# Nanobody variants against a RimI-like acetylase

The target is the ribosomal protein S18 acetylase RimI-like enzyme from Brucellaceae.

Target sequence: MNQFVWRKMRDTDVTAVTDVANSVHPDFPEDISVFQDRFDLYPAGCFVLENDNNIVGYGISHPWALDEAPALNSLLEVLPPSASSYYLHDVALSEKARSGGNASKLLKLMVQQAQDDGFDAMALVAVNGSRPFWERQGFSVRDVAALAQKLKSYSDDAHYMVRFLKNI

Starting nanobody, numbered sequentially rather than by an antibody scheme: EVKLVESGGGLVQPGGSLRLSCAASGFTNPIIFMGWYRQTPGKQRDLVADIYYGGSAYYGDSVKGRFTISRDNTKNTVYLQMNSLKPEDTAVYYCAAVEKGKDPETYWGQGTQVTVSS

The predicted pose of the binder on its target:
Amino acid sequence: MNQFVWRKMRDTDVTAVTDVANSVHPDFPEDISVFQDRFDLYPAGCFVLENDNNIVGYGISHPWALDEAPALNSLLEVLPPSASSYYLHDVALSEKARSGGNASKLLKLMVQQAQDDGFDAMALVAVNGSRPFWERQGFSVRDVAALAQKLKSYSDDAHYMVRFLKNI
Amino acid sequence: EVKLVESGGGLVQPGGSLRLSCAASGFTNPIIFMGWYRQTPGKQRDLVADIYYGGSAYYGDSVKGRFTISRDNTKNTVYLQMNSLKPEDTAVYYCAAVEKGKDPETYWGQGTQVTVSS
């Protein structure tokens, strides 16, 4: 049975999440400490996709300042108190998990979490030709001159994208 | 005018408990973030605990398991329950709040002294 279920990440999942990340993003490795840092700071924004008791995907999101993005492979260490956006750090799915709408299901969970905590905007850096997918999800490219160098560090096709949410 | 008023500080013996409160007034939009920071003389303010509008909370490593943050959104009030207090918890405790908005500003209370001493 191809039952894929999103649930909240647990501390014990961090190693498996790191293993999925290394398999899916081999050209952009992040240390296990990055995943531990995100989980410690905002566990409510951390999700795993299970299939037969195996972790086959994850999503990590957290509060962050609008018009900013973290450096790759960096610790946040603290969330800014004046966080004005809900930042989607990473969504990764193992190959077998990609055909069932699992990214869209995760996004619905992240939208709900963002709204529950009072955020008016979600933001991300779209890479690897993913811009059309995010546009269908209501994100738009936002041109921020101060981000230009950081976006190049992600890739040549990186775009900072924002979706505004309903007021609470 | 925006105000944050802390209360509940005082002198307590090691192993004791205190409950801090911070009442926010003068905000016209929901307060998306409320937090407790502490400061000892000659040091910068350290994050103790914070909580978002929906109840998502974070704790600094030195207080995790001993302190509990909570909020009442109908009263715009944040609480810090401090158990198993230690001398190193001695500090001025400050409330911070961030209002929902496009260009949010952090507001600070005036602080309440907590002293943990024999």
């Amino acid at each position: 049975m191809n039952q894929f279920v999103w649930r909240k990440m647990r501390d014990t999942d961090v190693t498996a999440v790191t293993d999925v990340a290394n398999s899916v993003h081999p050209d952009f490795p992040e240390d296990i400490s990055v995943f531990q840092d995100r989980f410690d700071l905002y566990p409510a924004g951390c999700f795993v996709l299970e299939n037969d008791n195996n972790i086959v995907g994850y999503g990590i999101s957290h509060p962050w300042a609008l018009d900013e993005a973290p450096a790759l492979n960096s610790l946040l260490e603290v969330l800014p108190p004046s966080a004005s956006s809900y930042y989607l750090h990473d969504v990764a799915l193992s190959e077998k998990a990609r055909s069932g709408g699992n990214a869209s299901k995760l996004l619905k969970l992240m939208v709900q979490q963002a709204q529950d905590d009072g955020f008016d905007a979600m933001a991300l850096v779209a890479v690897n030709g993913s811009r059309p997918f995010w546009e269908r999800q209501g994100f738009s490219v936002r041109d921020v001159a101060a981000l230009a160098q950081k976006l190049k560090s992600y890739s040549d096709d990186a775009h900072y994208m924002v979706r505004f949410l309903k007021n609470i | 005018e925006v105000k944050l008023v802390e209360s509940g500080g005082g002198l307590v013996q090691p192993g004791g408990s205190l409950r801090l409160s911070c009442a926010a007034s003068g905000f016209t939009n929901p307060i998306i973030f409320m937090g407790w920071y502490r400061q000892t003389p000659g040091k910068q303010r350290d994050l103790v605990a914070d909580i978002y509008y929906g109840g998502s909370a974070y704790y600094g490593d030195s207080v995790k398991g001993r302190f509990t943050i909570s909020r009442d959104n109908t009263k715009n009030t944040v609480y810090l329950q401090m158990n198993s207090l230690k001398p190193e918890d001695t500090a001025v405790y400050y409330c911070a709040a961030v209002e929902k908005g496009k260009d949010p500003e952090t507001y600070w209370g005036q602080g309440t002294q907590v002293t943990v001493s024999s």

All structures and binding effects here are computed, and only experiments could confirm them.

## CDR3 and the aromatic side chains

What happens when the starting nanobody, the first template, receives P104E in CDR3?

The swap is predicted to be severely damaging. The binder's Pro104 rests against target Ser82 and Ser84, whereas the variant cannot be placed reliably. A long, charged glutamate may be a poor fit where the compact ring sits.

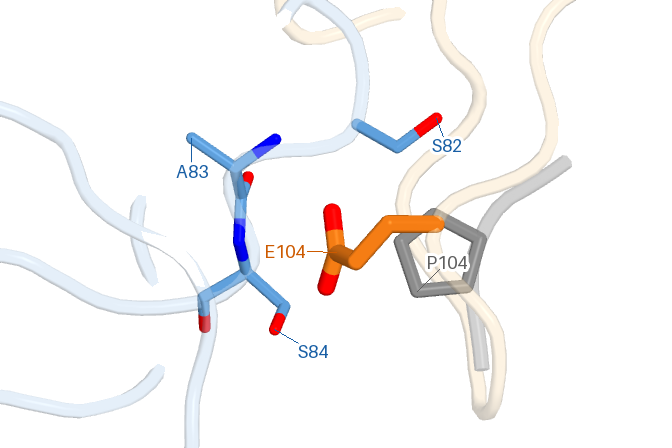
P104E is overlaid on the template's pose near target Ser82 and Ser84, with the old side chain gray, the new one orange and target residues blue. Each close-up shows one of several predicted models, with close polar atoms joined by dashes; the text follows the consensus of the predictions, so the two can differ.

How does CDR2 respond to Y52R with Y53K?

This pair is computed to be highly unfavorable, with no dependable binding pose. In the template, Tyr52 nestles among target Tyr42, Pro63, Asp117 and Phe119, while Tyr53 meets target Asp117 and Ile168. Positive charges near an aspartate apparently cannot replace the packing of broad rings.

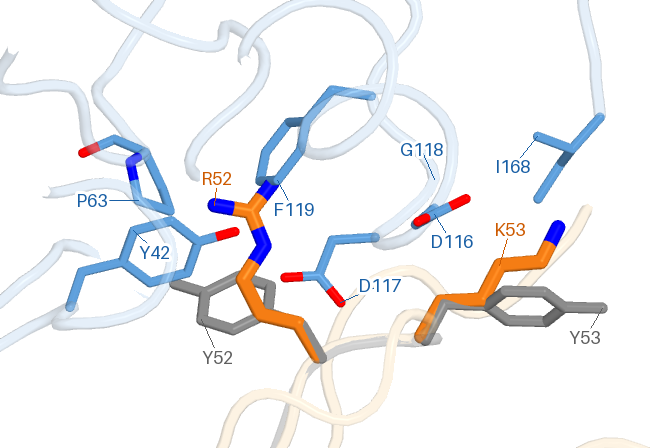
Y52R and Y53K are overlaid on the template's pose beside target Tyr42, Asp117, Phe119 and Ile168.

What follows from F33M in CDR1 plus E105Y in CDR3?

Together they are predicted to be very damaging, and no convincing complex emerges. The template's Phe33 lies against target Pro81, while its Glu105 only grazes target Ser82. Aromatic faces pair well with proline, so losing that ring is a plausible cause, though neither swap is isolated.

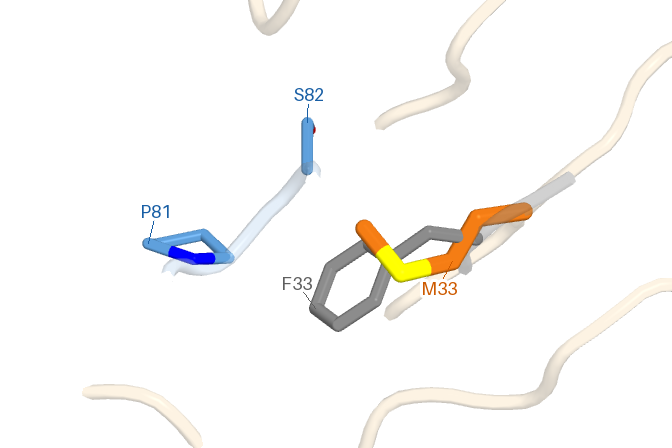
F33M is shown with target Pro81 and Ser82.

How do P30G in CDR1 and Y52F and Y58K in CDR2 fare together?

The round is computed to be strongly unfavorable and leaves the pose uncertain. Binder Pro30 has no lasting target contact, but glycine could loosen its loop. The binder also loses the hydroxyl of Tyr52 and the ring that Tyr58 sets against target Asp40 and Leu41. Any of these could contribute.

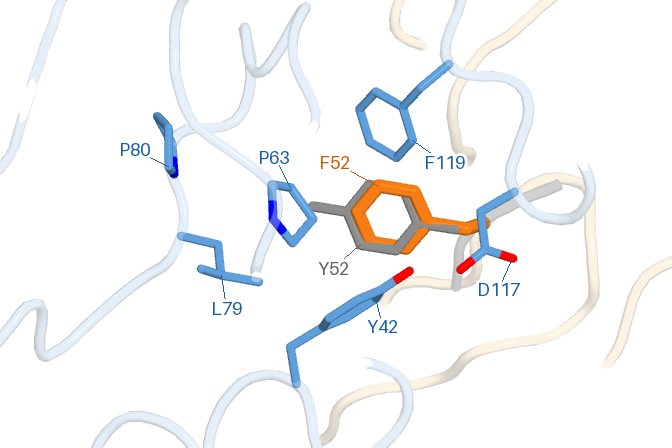
Y52F appears among target Tyr42, Pro63, Asp117 and Phe119.

## Around target Asp117, Leu41 and Pro81

What does S56V in CDR2 do alone?

It is predicted to be highly damaging. Binder Ser56 touches target Tyr42 and hydrogen-bonds to target Gln113 and Asp117; with valine, no reliable pose is found. Valine has no hydroxyl and its branch may crowd the site, suggesting a need for a small polar residue.

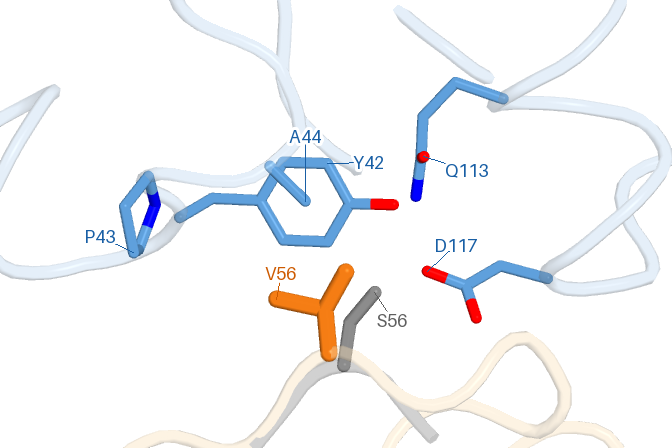
S56V is overlaid on the template's pose near target Tyr42, Gln113 and Asp117.

What about Y53A in the same loop?

This swap is computed to be very unfavorable, with no trustworthy placement on the target. Alanine probably cannot cover the surface that the binder's tyrosine shares with target Asp117 and Ile168.

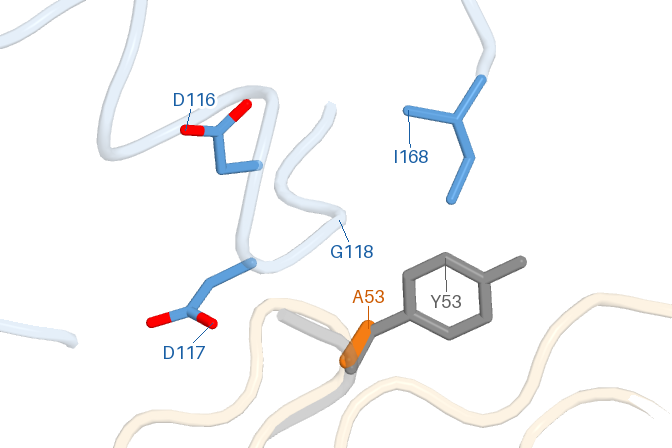
Y53A is overlaid on the template's pose beside target Asp117 and Ile168.

What comes of combining Y58H in CDR2 with T106V in CDR3?

The combination is predicted to be advantageous and becomes the template. Binder His58 keeps the contact with target Leu41 but not Asp40. Binder position 106 trades a hydrogen bond to target Ser82 for packing against Pro81, a nonpolar ring that should suit valine. Either swap, or both, could supply the gain.

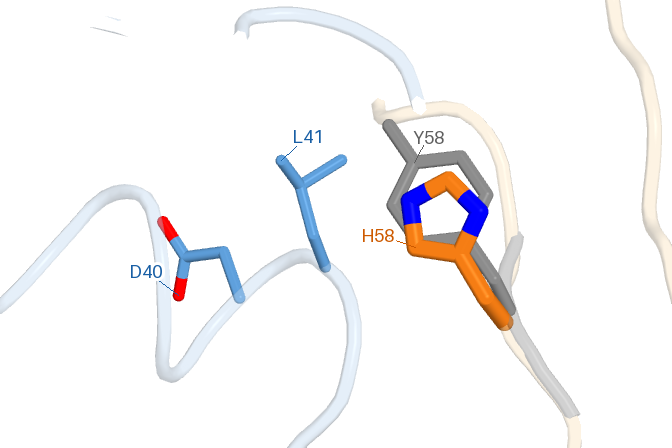
Y58H is shown beside target Asp40 and Leu41.

How does this template take F33M in CDR1 with Y53F in CDR2?

The pair is computed to be unfavorable. Binder Met33 still reaches target Pro81, and binder Phe53 still meets target Asp117, but the binder's Val98 loses its contact with Pro81. A poorer fit around that proline may matter, as may the missing hydroxyl.

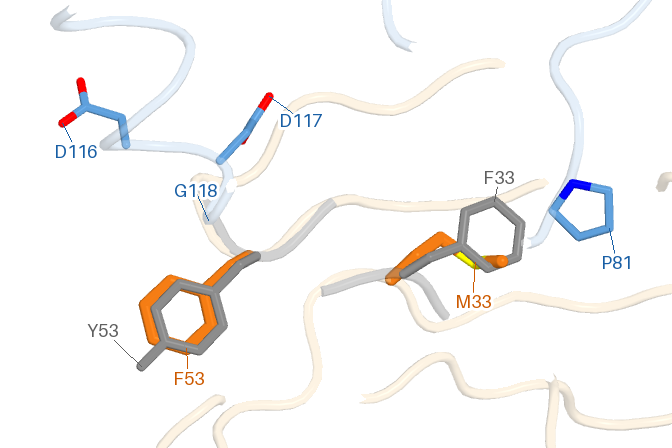
Y53F and F33M appear with target Pro81 and Asp117.

What if Y52N and S56N in CDR2 accompany P104R in CDR3?

These swaps are predicted to be severely damaging, and the pose is unresolved. They remove the binder's ring beside target Tyr42 and Phe119, enlarge the serine that bonds to target Gln113 and Asp117, and replace the proline near target Ser82 with a long cation. Their effects cannot be separated.

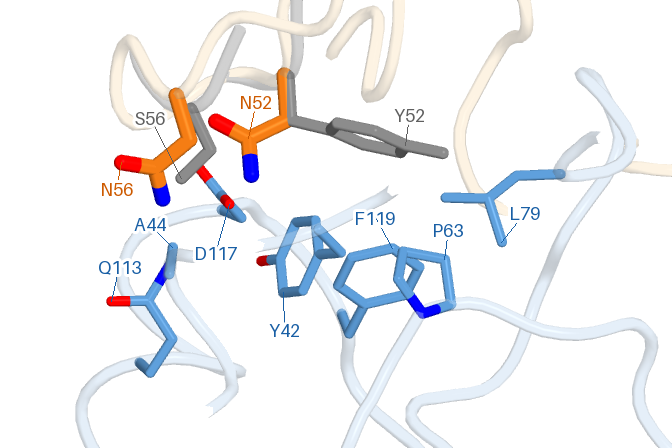
Y52N and S56N are overlaid on the template's pose near target Tyr42, Gln113, Asp117 and Phe119.

How does the binder fare with I32E, Y52K and P104Q, one in each CDR?

The set is computed to be strongly unfavorable, with no credible bound arrangement. The template's Ile32 lies against target Gly118, and its Tyr52 occupies a largely nonpolar patch. Burying charges there would probably be costly, although losing binder Pro104 may also contribute.

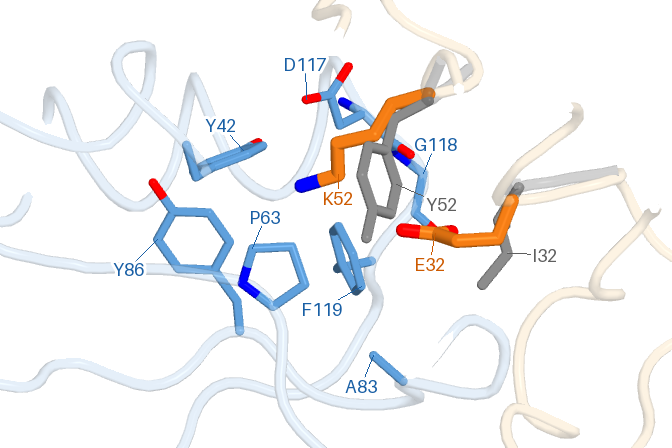
Y52K and I32E are overlaid on the template's pose by target Tyr42, Pro63, Gly118 and Phe119.

What is the effect of F33A in CDR1 with H58T in CDR2?

The round is predicted to be very damaging. Binder Thr58 hydrogen-bonds to the backbone of target Leu41 and touches Leu41 and Leu79, while binder Leu47 and Val106 pick up target Val78 and Ser82, respectively. However, binder positions 33 and 98 both lose target Pro81, and binder Pro104 loses target Ser82. The gains seemingly cannot repay the lost packing on this target loop.

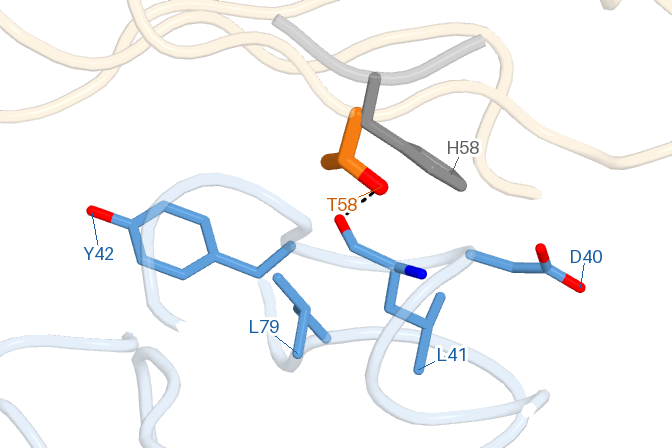
H58T is shown with target Asp40, Leu41 and Leu79.

Where do F33M in CDR1 and Y52L and Y53T in CDR2 lead?

They are computed to be highly unfavorable and yield no dependable pose. The binder gives up the rings facing target Pro81, Tyr42 and Asp117 all at once. Methionine and leucine remain hydrophobic, which hints that shape matters too.

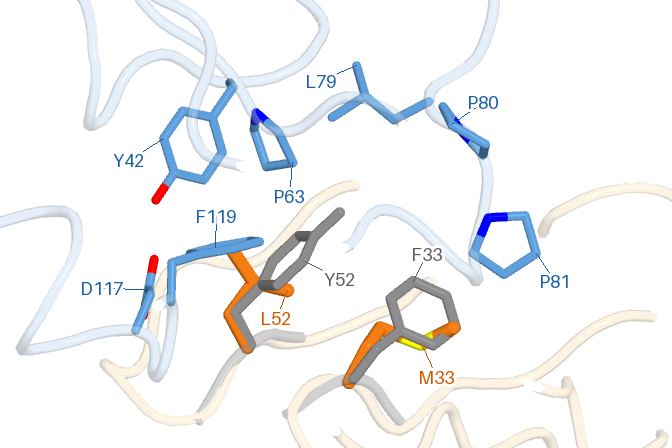
Y52L and F33M are overlaid on the template's pose near target Tyr42, Pro63, Pro81 and Phe119.

## CDR3 along target Ser82 and Ser84

What does P104G in CDR3 do to the template carrying His58 and Val106?

Here the swap is predicted to be damaging. Glycine only brushes target Ser82, where proline sits against Ser82 and Ser84, and binder Val98 loses target Pro81 and Ser82. Binder Pro30 and Tyr53 gain contact with target Ile168, perhaps too little to offset a more flexible CDR3.

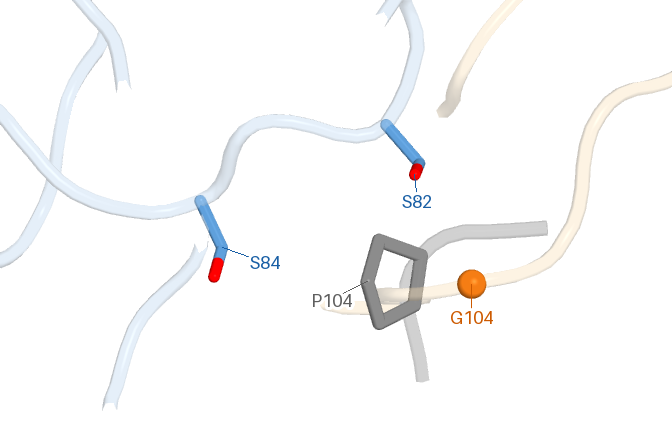
P104G appears beside target Ser82 and Ser84.

How does V98S, earlier in CDR3, compare?

It is predicted to be tolerated, with essentially no change, so the template stays. Serine only skims target Pro81 and Ser82, which valine contacts more fully, and binder Pro104 loses target Ser84. Valine's packing therefore appears dispensable.

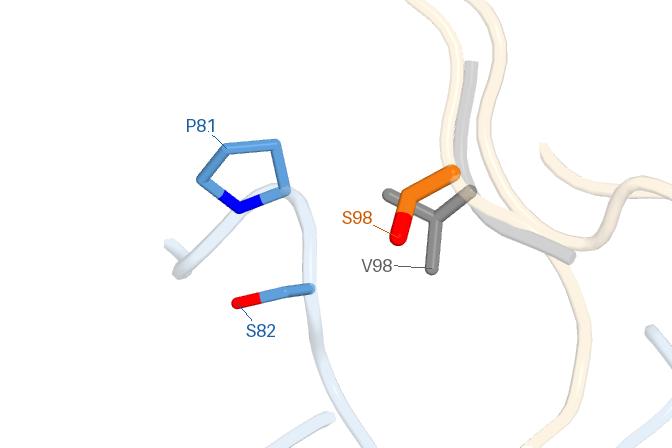
V98S is shown with target Pro81 and Ser82.

What happens when V98S comes with K100Q and K102Q in the same loop?

This round is computed to be favorable, and all three swaps enter the template. Binder Gln100 stays against target Asp120 and adds a hydrogen bond to the backbone of target Gly118. Where binder Lys102 has no stable contact, Gln102 meets target Leu66 and Phe164 and makes a backbone hydrogen bond with target Ser84. Binder Val106 also gains target Ser82. Since V98S alone is neutral, the glutamines probably drive the gain, separately or in combination.

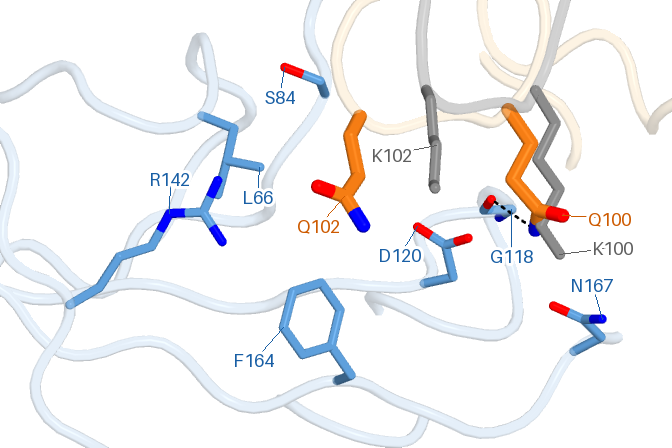
K100Q and K102Q appear with target Leu66, Ser84, Gly118, Asp120 and Phe164.

What does P104G do in this template?

Now it is predicted to be advantageous and is carried forward. Glycine makes only glancing contact with target Ser82 and Ser84, and binder Gln102 loses its bond to Ser84. In CDR2, however, Tyr53 gains a backbone-to-backbone hydrogen bond with target Asp117, and His58 bonds to the backbone of target Asp40. With its neighbors changed, a flexible glycine may let the binder settle more closely elsewhere.

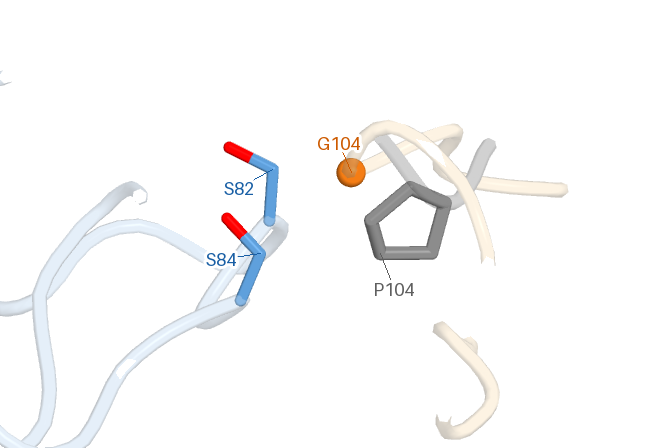
P104G is drawn next to target Ser82 and Ser84.

## Beside target Gly118, Pro81 and Asp40

How do I32L in CDR1 and V106L in CDR3 perform?

The pair is computed to be strongly unfavorable. Binder Leu32 retains target Gly118 and Phe119, while binder Leu106 keeps target Pro81 but loses Ser82. Farther away, binder Tyr52 parts from target Tyr42, and binder His58 loses its bond to target Asp40. Even conservative changes of shape may shift the whole binder.

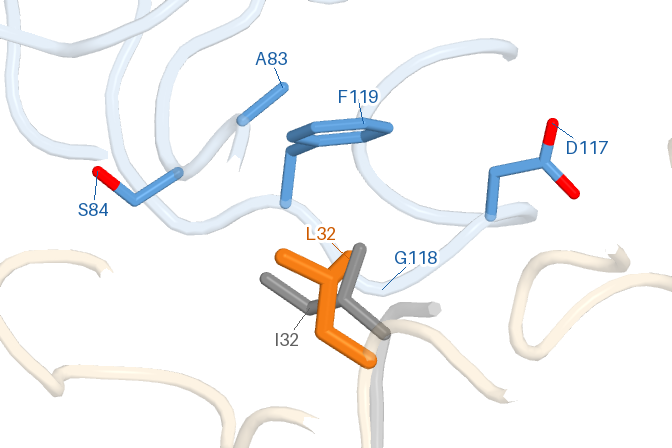
I32L is shown near target Gly118 and Phe119.

What results from H58Y in CDR2 with E99D in CDR3?

These swaps are predicted to be highly damaging. Binder Tyr58 touches target Leu41 but lacks histidine's hydrogen bond to the target's Asp40 backbone, which may explain part of the loss. Neither residue at binder position 99 holds a target contact, so contacts cannot explain any role it plays.

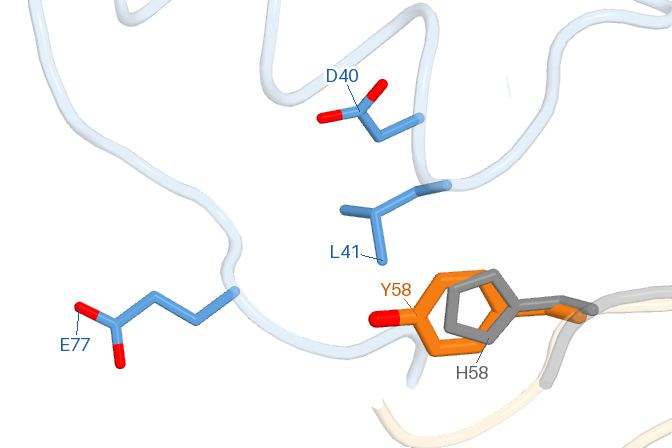
H58Y appears with target Asp40, Leu41 and Glu77.

## The whole interface

The best design carries Y58H, V98S, K100Q, K102Q, P104G and T106V. It is computed to be far more favorable than the start, with a confidently predicted interface.

Its sequence is: EVKLVESGGGLVQPGGSLRLSCAASGFTNPIIFMGWYRQTPGKQRDLVADIYYGGSAHYGDSVKGRFTISRDNTKNTVYLQMNSLKPEDTAVYYCAASEQGQDGEVYWGQGTQVTVSS

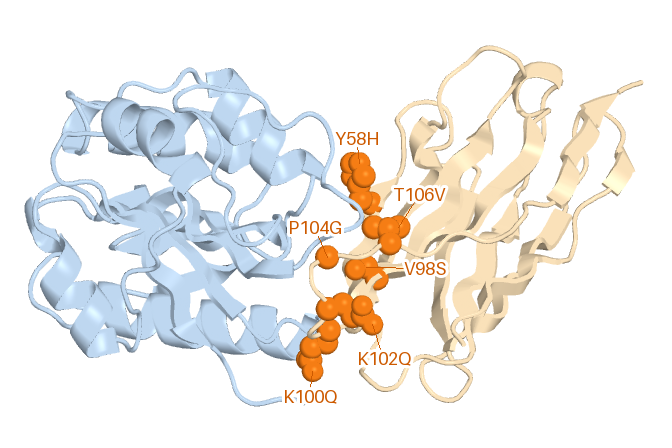
The final complex is shown with the target pale blue, the binder pale orange and side chains that differ from the start as orange spheres.

The predictions favor a binder anchored by CDR2. Its Tyr52 sits among target Tyr42, Pro63, Leu79, Asp117 and Phe119, and its Tyr53 covers target Asp117 and Ile168. The binder's Gly54 backbone bonds to target Asp116 and Asp117, its small polar Ser56 to target Gln113 and Asp117, and its His58 to the target's Asp40 backbone.

Around that core, they favor aromatic Phe33 and compact Val106 on the binder against target Pro81, and binder Ile32 against target Gly118 and Phe119. In CDR3, glutamines at 100 and 102 are preferred as a pair over lysines, position 98 accepts serine, and glycine at 104 helps only in the template carrying those swaps.

The predictions argue against valine at binder position 56, alanine at 53 and glutamate at 104. Combined swaps also warn, less specifically, against replacing the binder's Phe33 or Tyr52, adding charge to its packing core, or placing leucines at 32 and 106.